Designing a nanobody against a bacterial EVE domain-containing protein

The surface this nanobody comes to cover on its target, a bacterial EVE domain-containing protein, is mostly loops, with a little strand and helix. It mixes charged and polar side chains with a few hydrophobic ones. All structures and changes in binding described here are computed, and none is measured.

Target: MTTWLLKSEPDVYSYDDLVRDQRTHWDGVTSAPAQKHMRAIEEGDEAFIYHSGDEKRIVGLAKVVRGAYEDPDHAGETIASTGEPKFVLFDLAPKKAAKEPVPLSKIKGDKRFAEFTLVKQSRLSVMPVPPALDKVLREWAGL

Starting nanobody: DVQLVESGGGLVQPGGSLRLSCAASESISSNAPAAWYRQGPGEQRELVAVISLGGTIKYADSVKGRFTISRDNAKNMVYLLMSNLRPEDTAVYYCNRGIDVPWGQGTQVTVSS

In silico complex, binder last:
């Protein structure tokens, strides 16, 4: 089981929207680095939902209810070097809203996170969370 | 990187209409979210309309009933039909196709007599 962090603009798709829907396809991710991470996502994995834009905070936890699968609207589009689907989707359901949202400023202020992808790669919207950091984030968020 | 190009802006009288278009330089997932934002002089960029991941459409209160967001996935296009335009709609309009897609240059809409 791997824990991921997924960025979303709350004006576009918020954690509350995920709770309302109970299940969604996670799509709209177009960058190659983010898609590479998505291809590694498996059913039973968990994901922090991070609200980007002005909020800049972790707001809840979701569960992967369907791991990475080829986007049927892009069937046959592949990565030449690996043969893997160029575009994938995965499905999420809400698990638990954070009791205390975790702001980016708190993460940046803790040296354990100095090399964490969220801090180092501001444009990346899908990333794995190292197990030691995952534990810290869950403690902070009351998850 | 996917590049977004907004077009269709211009000078229009109050009460007039415009249709904005947003073209993507590369194929985008068919269920990708789509949104329009606008930024007036000295103001922050604000949401105008959105098609969310679940397909739900939302509008800012200030444009509800006057603007219509739509998309054509086969053409990788997103549209904003603006009607009954008012001077306060004057802004640069930007489309958005997800966090990891850079903003385009925007298209200027000026509503003036």
């Amino acid at each position: 089981m791997t824990t991921w962090l997924l960025k979303s603009e709350p004006d576009v798709y918020s954690y509350d929207d995920l709770v309302r829907d109970q299940r969604t396809h996670w799509d709209g991710v177009t960058s190659a680095p983010a898609q590479k991470h998505m291809r590694a996502i498996e059913e039973g994995d968990e994901a922090f939902i991070y609200h980007s834009g002005d909020e800049k905070r972790i707001v809840g936890l979701a569960k992967v209810v369907r791991g990475a699968y080829e986007d049927p609207d892009h069937a046959g589009e592949t990565i030449a070097s690996t043969g893997e689907p160029k575009f994938v989707l995965f499905d999420l359901a809400p698990k638990k809203a954070a009791k205390e949202p975790v702001p980016l400023s708190k993460i940046k202020g803790d040296k354990r996170f100095a090399e964490f992808t969220l801090v180092k790669q501001s444009r990346l919207s899908v990333m794995p969370v190292p197990p030691a950091l995952d534990k810290v984030l869950r403690e902070w968020a009351g998850l | 990187d996917v590049q977004l190009v907004e077009s269709g802006g211009g000078l229009v009288q109050p009460g007039g209409s415009l249709r904005l278009s947003c073209a993507a330089s590369e194929s985008i997932s068919s269920n990708a979210p789509a949104a329009w934002y606008r930024q007036g002089p000295g103001e922050q960029r604000e949401l105008v309309a959105v098609i969310s991941l679940g397909g739900t459409i939302k509008y800012a209160d200030s444009v509800k009933g006057r603007f219509t967001i739509s998309r054509d996935n086969a053409k990788n296009m997103v549209y904003l039909l603006m009607s009954n335009l008012r001077p306060e709609d004057t802004a640069v309009y930007y489309c958005n196709r997800g966090i990891d897609v850079p903003w385009g240059q925007g298209t200027q809409v000026t509503v003036s007599s």

Numbering runs sequentially along each chain and follows no antibody scheme. Mutations are always in the binder, and each design is compared with the working design, the best so far. At the outset that is the starting nanobody, which has no reliable placement on the target.

Problem: Would ordering Asp100Met give me a better predicted binder than I have now?

Solution: No, a worse one. A flexible hydrophobic side chain replaces an acid in CDR3. Neither version docks convincingly, so contacts cannot explain the loss.

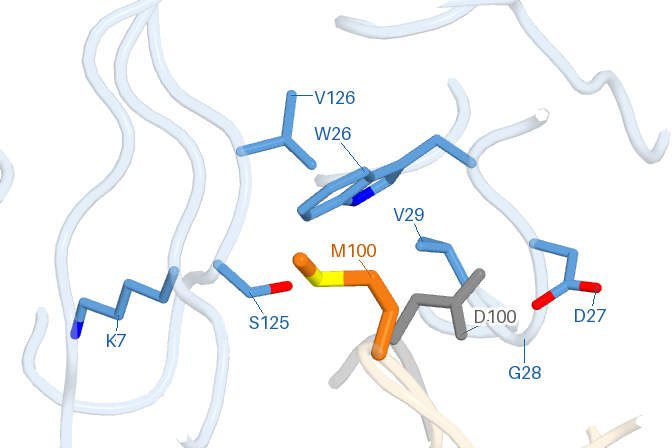
Asp100Met near target Lys7, Val29 and Ser125, with the old side chain gray, the new one orange and target residues blue. In every panel, a dashed line is a polar contact in that particular model; the text goes by what most predictions agree on, which may be fewer bonds.

Problem: Is the computed effect of Ser29Lys/Asp100Asn on affinity enhancing, neutral or detrimental?

Solution: Detrimental. CDR1 gains a positive charge and CDR3 loses a negative one, but the binder's position remains uncertain.

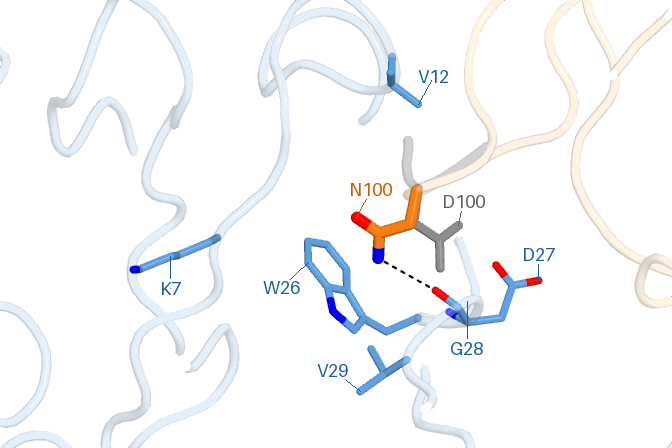
Asp100Asn with target Lys7, Asp27 and Val29.

Problem: In predicted binding, is Lys58Ser an improvement or a regression?

Solution: A regression. A long, positive CDR2 side chain becomes a short hydroxyl, with no trustworthy contacts before or after.

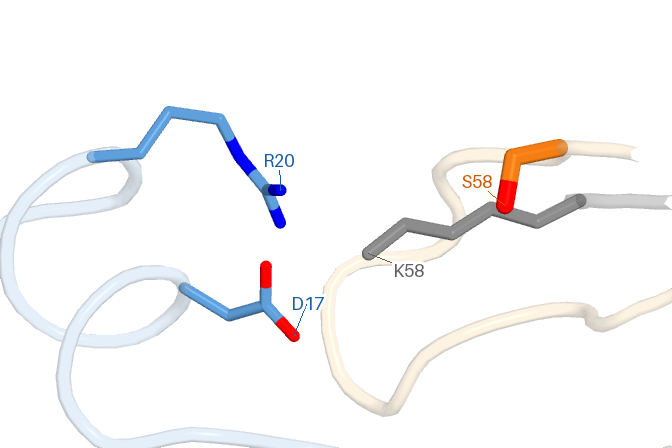
Lys58Ser with target Asp17 and Arg20.

Problem: Is Asp100Ser predicted to be a stronger binder?

Solution: No, a weaker one. Serine keeps this CDR3 position polar while removing its charge, and the binder still fails to settle.

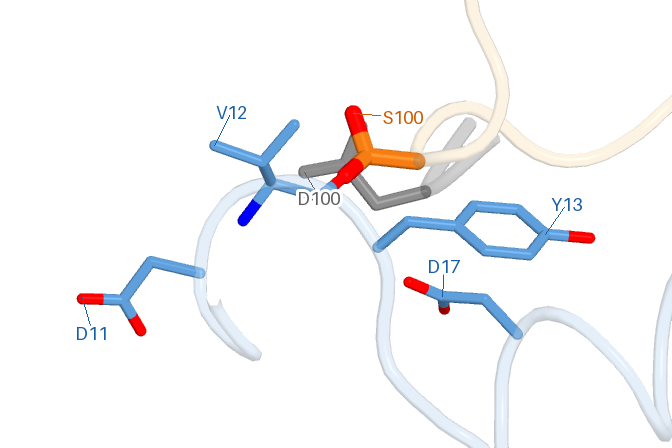
Asp100Ser with target Asp11, Val12 and Tyr13.

Problem: Should I expect Val50Trp/Asn96Ile to leave binding intact, or change it?

Solution: Expect a change for the worse. CDR2 takes on a bulky ring and the base of CDR3 turns hydrophobic, yet no clear interface forms.

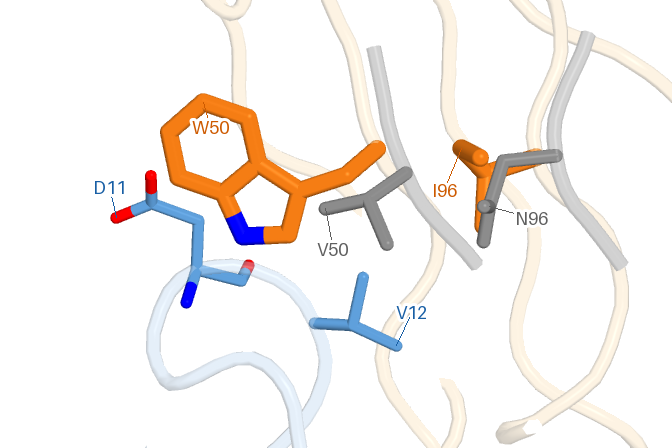
Val50Trp/Asn96Ile with target Asp11 and Val12.

Problem: Would ordering Ser30Asp/Lys58Tyr give me a better predicted binder?

Solution: No, a worse one. An acid in CDR1 and an aromatic ring replacing the CDR2 lysine make the binder more negative. Its placement stays too doubtful to suggest a cause.

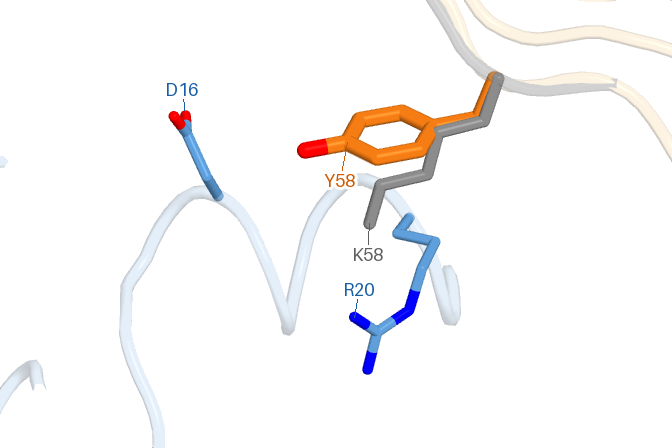
Lys58Tyr with target Asp16 and Arg20.

Problem: How would you classify the modelled effect of Ile28Ser/Pro33Tyr on affinity?

Solution: Detrimental. CDR1 gives up a hydrophobic side chain and a rigid proline. That might loosen the loop, but there are no dependable contacts to judge by.

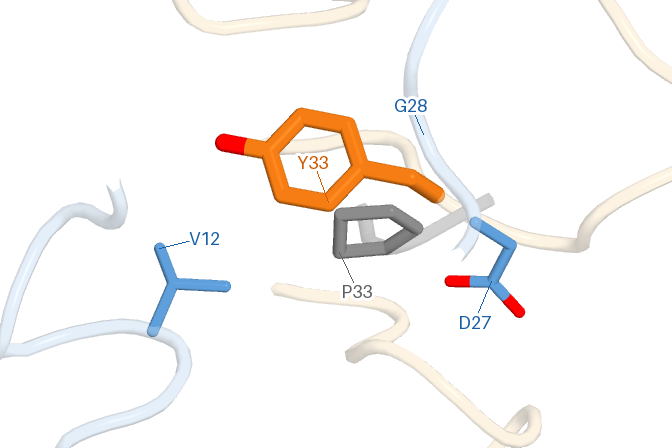
Pro33Tyr with target Val12, Asp27 and Gly28.

Problem: Is Asp100His a predicted improvement or regression in binding?

Solution: A regression, again without a credible docking. Methionine, serine and histidine each fare worse than aspartate here, hinting that CDR3 benefits from this short acid.

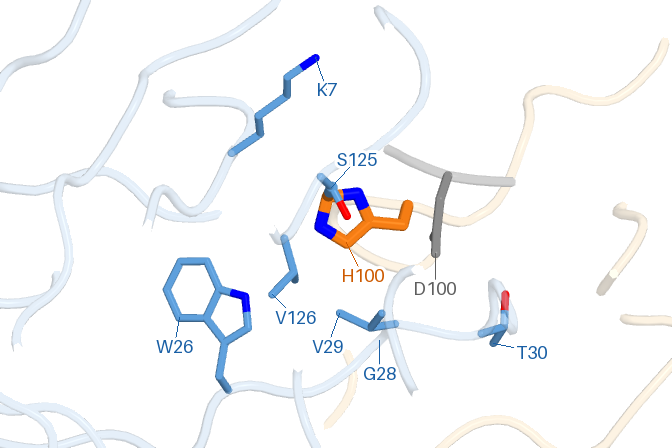
Asp100His with target Lys7, Thr30 and Ser125.

Problem: Is Pro33Val a stronger binder in the model?

Solution: No, it is weaker. Valine resembles proline in size but lacks the ring that restrains the CDR1 backbone. The binder stays unplaced, so the cause is open, and the starting nanobody remains the working design.

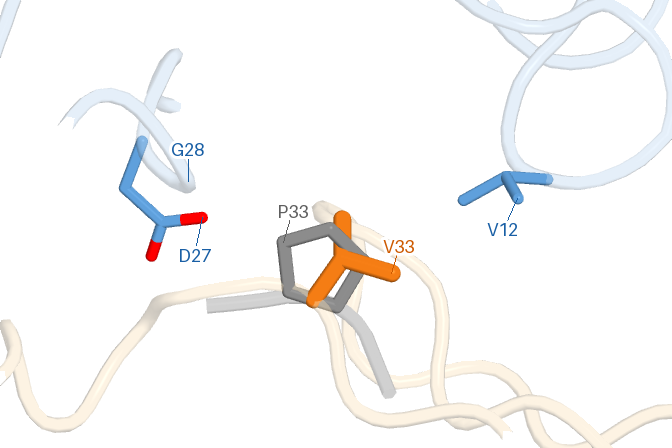
Pro33Val with target Val12, Asp27 and Gly28.

Problem: Should I expect Ser29Asn to preserve binding or alter it?

Solution: Expect it to alter binding for the better. The binder now has a defined position. Its Asn29, in CDR1, rests against target Gly28 and Val29 and hydrogen-bonds to the backbone of that valine, while its own backbone bonds to target Thr30. An amide reaches farther than serine's hydroxyl and can both donate and accept hydrogen bonds, which probably suits this exposed loop. This becomes the working design.

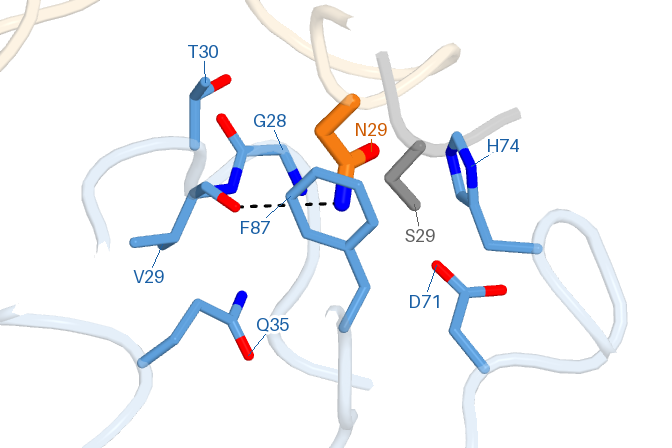
Ser29Asn with target Gly28, Val29 and Thr30.

Problem: Would ordering Ser27Gly/Leu53Phe give me a better predicted binder than I have now?

Solution: Yes, a much better one. In CDR2, Leu53 lay against target Tyr13, and the broader phenylalanine also covers target Val12 and Asp27. In CDR1, Ser27 only grazed target Thr30, and glycine brushes target Lys86 and Phe87 as well. Binder Asp100 trades a hydrogen bond with target Ser125 for one to the backbone of target Thr30. Wider packing or a more pliable CDR1 could account for the gain. Both mutations are carried forward.

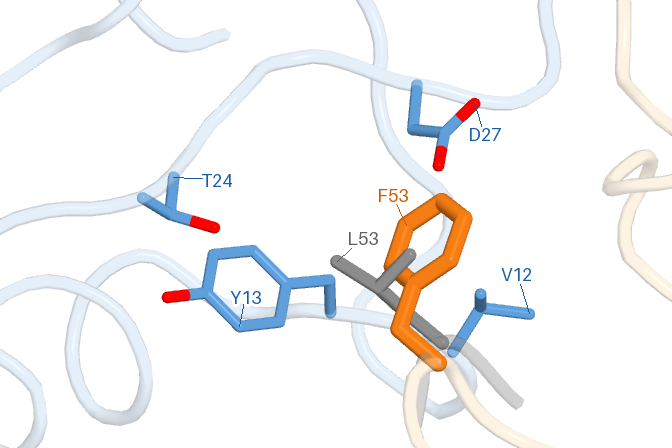
Leu53Phe with target Val12, Tyr13 and Asp27.

Problem: Is Gly27Ser/Asn29Ser computed to be enhancing, neutral or detrimental for affinity?

Solution: Strongly detrimental. Restoring both CDR1 serines leaves the binder without a reliable position. Gly27 made only light contacts, whereas Asn29 lay against target Gly28, Val29, Thr30 and Phe87 and hydrogen-bonded to that loop. Losing the asparagine plausibly matters, though the reversions come together. Binder Phe53 alone does not appear to hold the complex.

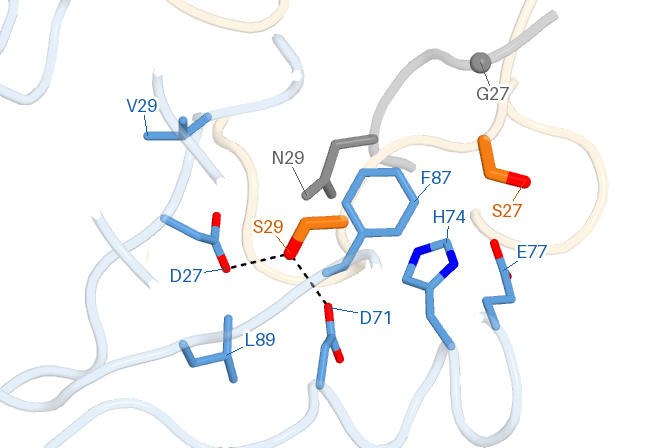
Gly27Ser/Asn29Ser with target Val29, His74 and Phe87.

Problem: In predicted binding, is Ser52Asp/Ile99Val an improvement or a regression?

Solution: A large regression, and the docking becomes uncertain. Binder Ser52, in CDR2, just reached target Asp11 and Val12, so an aspartate there may meet a like charge. Binder Ile99, in CDR3, nestled against target Lys7, Ser8, Arg123 and Ser125, and the shorter valine may underfill that space. Either could be responsible, and neither is kept.

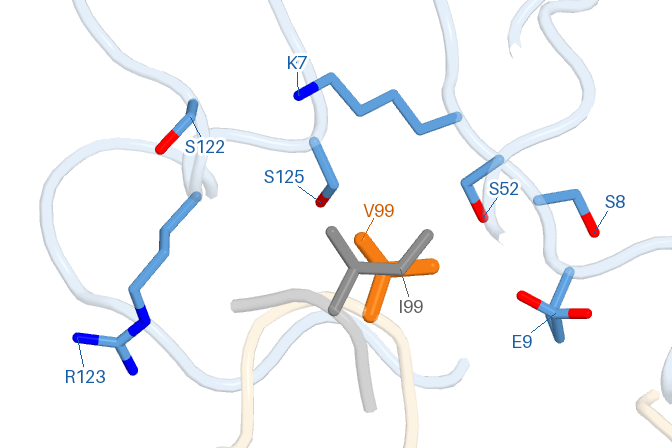
Ile99Val with target Lys7, Ser8, Arg123 and Ser125.

Problem: Is Ser52Ala/Phe53Val predicted to bind more strongly?

Solution: Yes, far more strongly. Binder Ala52 packs against target Val12, which serine only skimmed. Val53 gives up phenylalanine's contact with target Asp27, keeps target Val12 and Tyr13, and forms a backbone-to-backbone hydrogen bond with that valine. Binder Val50 now meets target Asp11 too. The compact, nonpolar pair probably lets CDR2 sit closer, although the credit cannot be divided. Both join the working design.

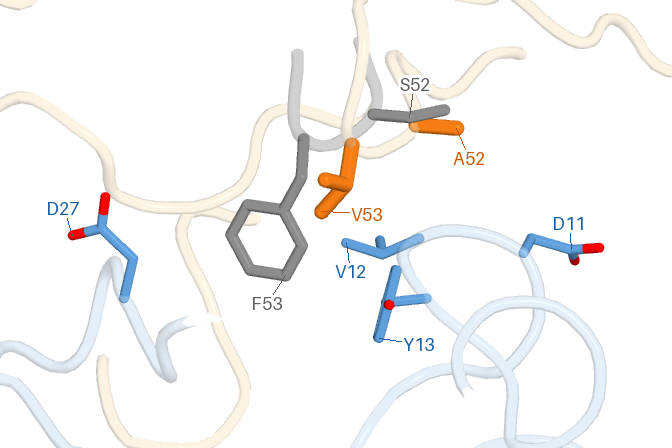
Ser52Ala/Phe53Val with target Asp11, Val12 and Tyr13.

Problem: Should I expect Asn29Leu/Ile51Leu to leave binding intact, or change it?

Solution: Expect a sharp change for the worse, with no dependable placement left. Leucine is close to asparagine in size but cannot make the side-chain hydrogen bonds that binder Asn29 formed with target His74 and the backbone of target Val29. That is the likelier cause, since Ile51 in CDR2 had no consistent target contact, but an effect on the binder's own shape is possible. The working design stands.

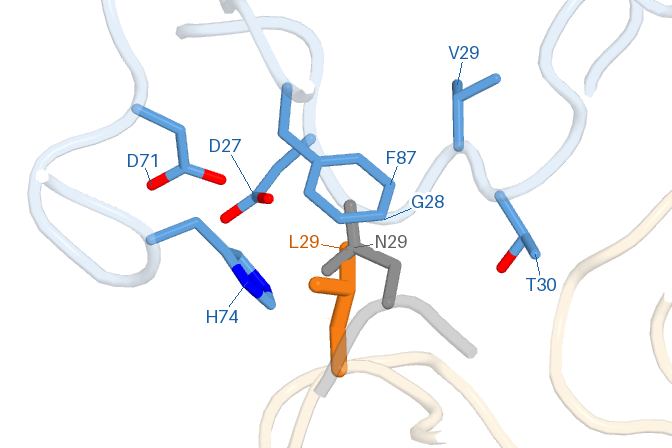
Asn29Leu with target Val29, Thr30 and His74.

The best design overall carries Ser27Gly/Ser29Asn/Ser52Ala/Leu53Val. It has a confidently modelled interface and is predicted to bind far better than the start.

Final nanobody: DVQLVESGGGLVQPGGSLRLSCAASEGINSNAPAAWYRQGPGEQRELVAVIAVGGTIKYADSVKGRFTISRDNAKNMVYLLMSNLRPEDTAVYYCNRGIDVPWGQGTQVTVSS

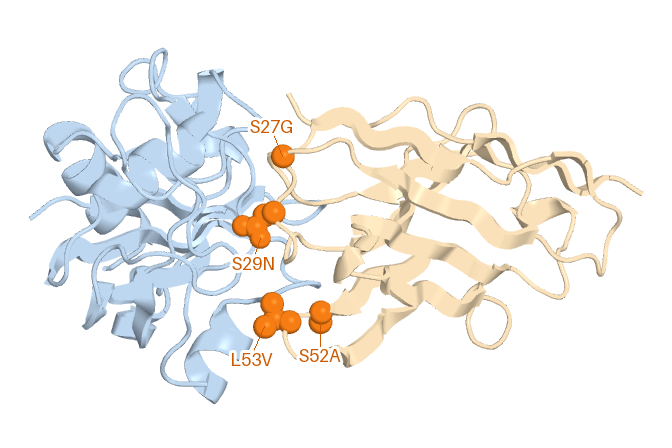
The final complex, with the target pale blue, the binder pale orange and the side chains that differ from the start as orange spheres.

The predictions favor a CDR1 that hydrogen-bonds to the target's loops. Asparagine at binder position 29, the only gain shown in isolation, engages target Val29, Thr30 and His74. Beside it, binder Ser30 bonds to target His74 and binder Asn31 to target Asp73. Glycine is favored at binder position 27, though never tested alone.

Around target Asp11, Val12 and Tyr13, the predictions favor compact nonpolar side chains: binder Pro33, Val50, Ala52 and Val53. Binder Lys58 adds a hydrogen bond to the backbone of target Asp11. In CDR3, they favor keeping Ile99 against target Lys7, Ser8, Arg123 and Ser125, and Asp100 bonded to target Thr30 and Ser31.

They argue against replacing binder Pro33, Lys58 or Asp100, although that evidence comes from designs with uncertain placement. On the evidence of paired mutations, they also disfavor losing the amide at binder position 29, putting an acid at 52 or shortening the side chain at 99.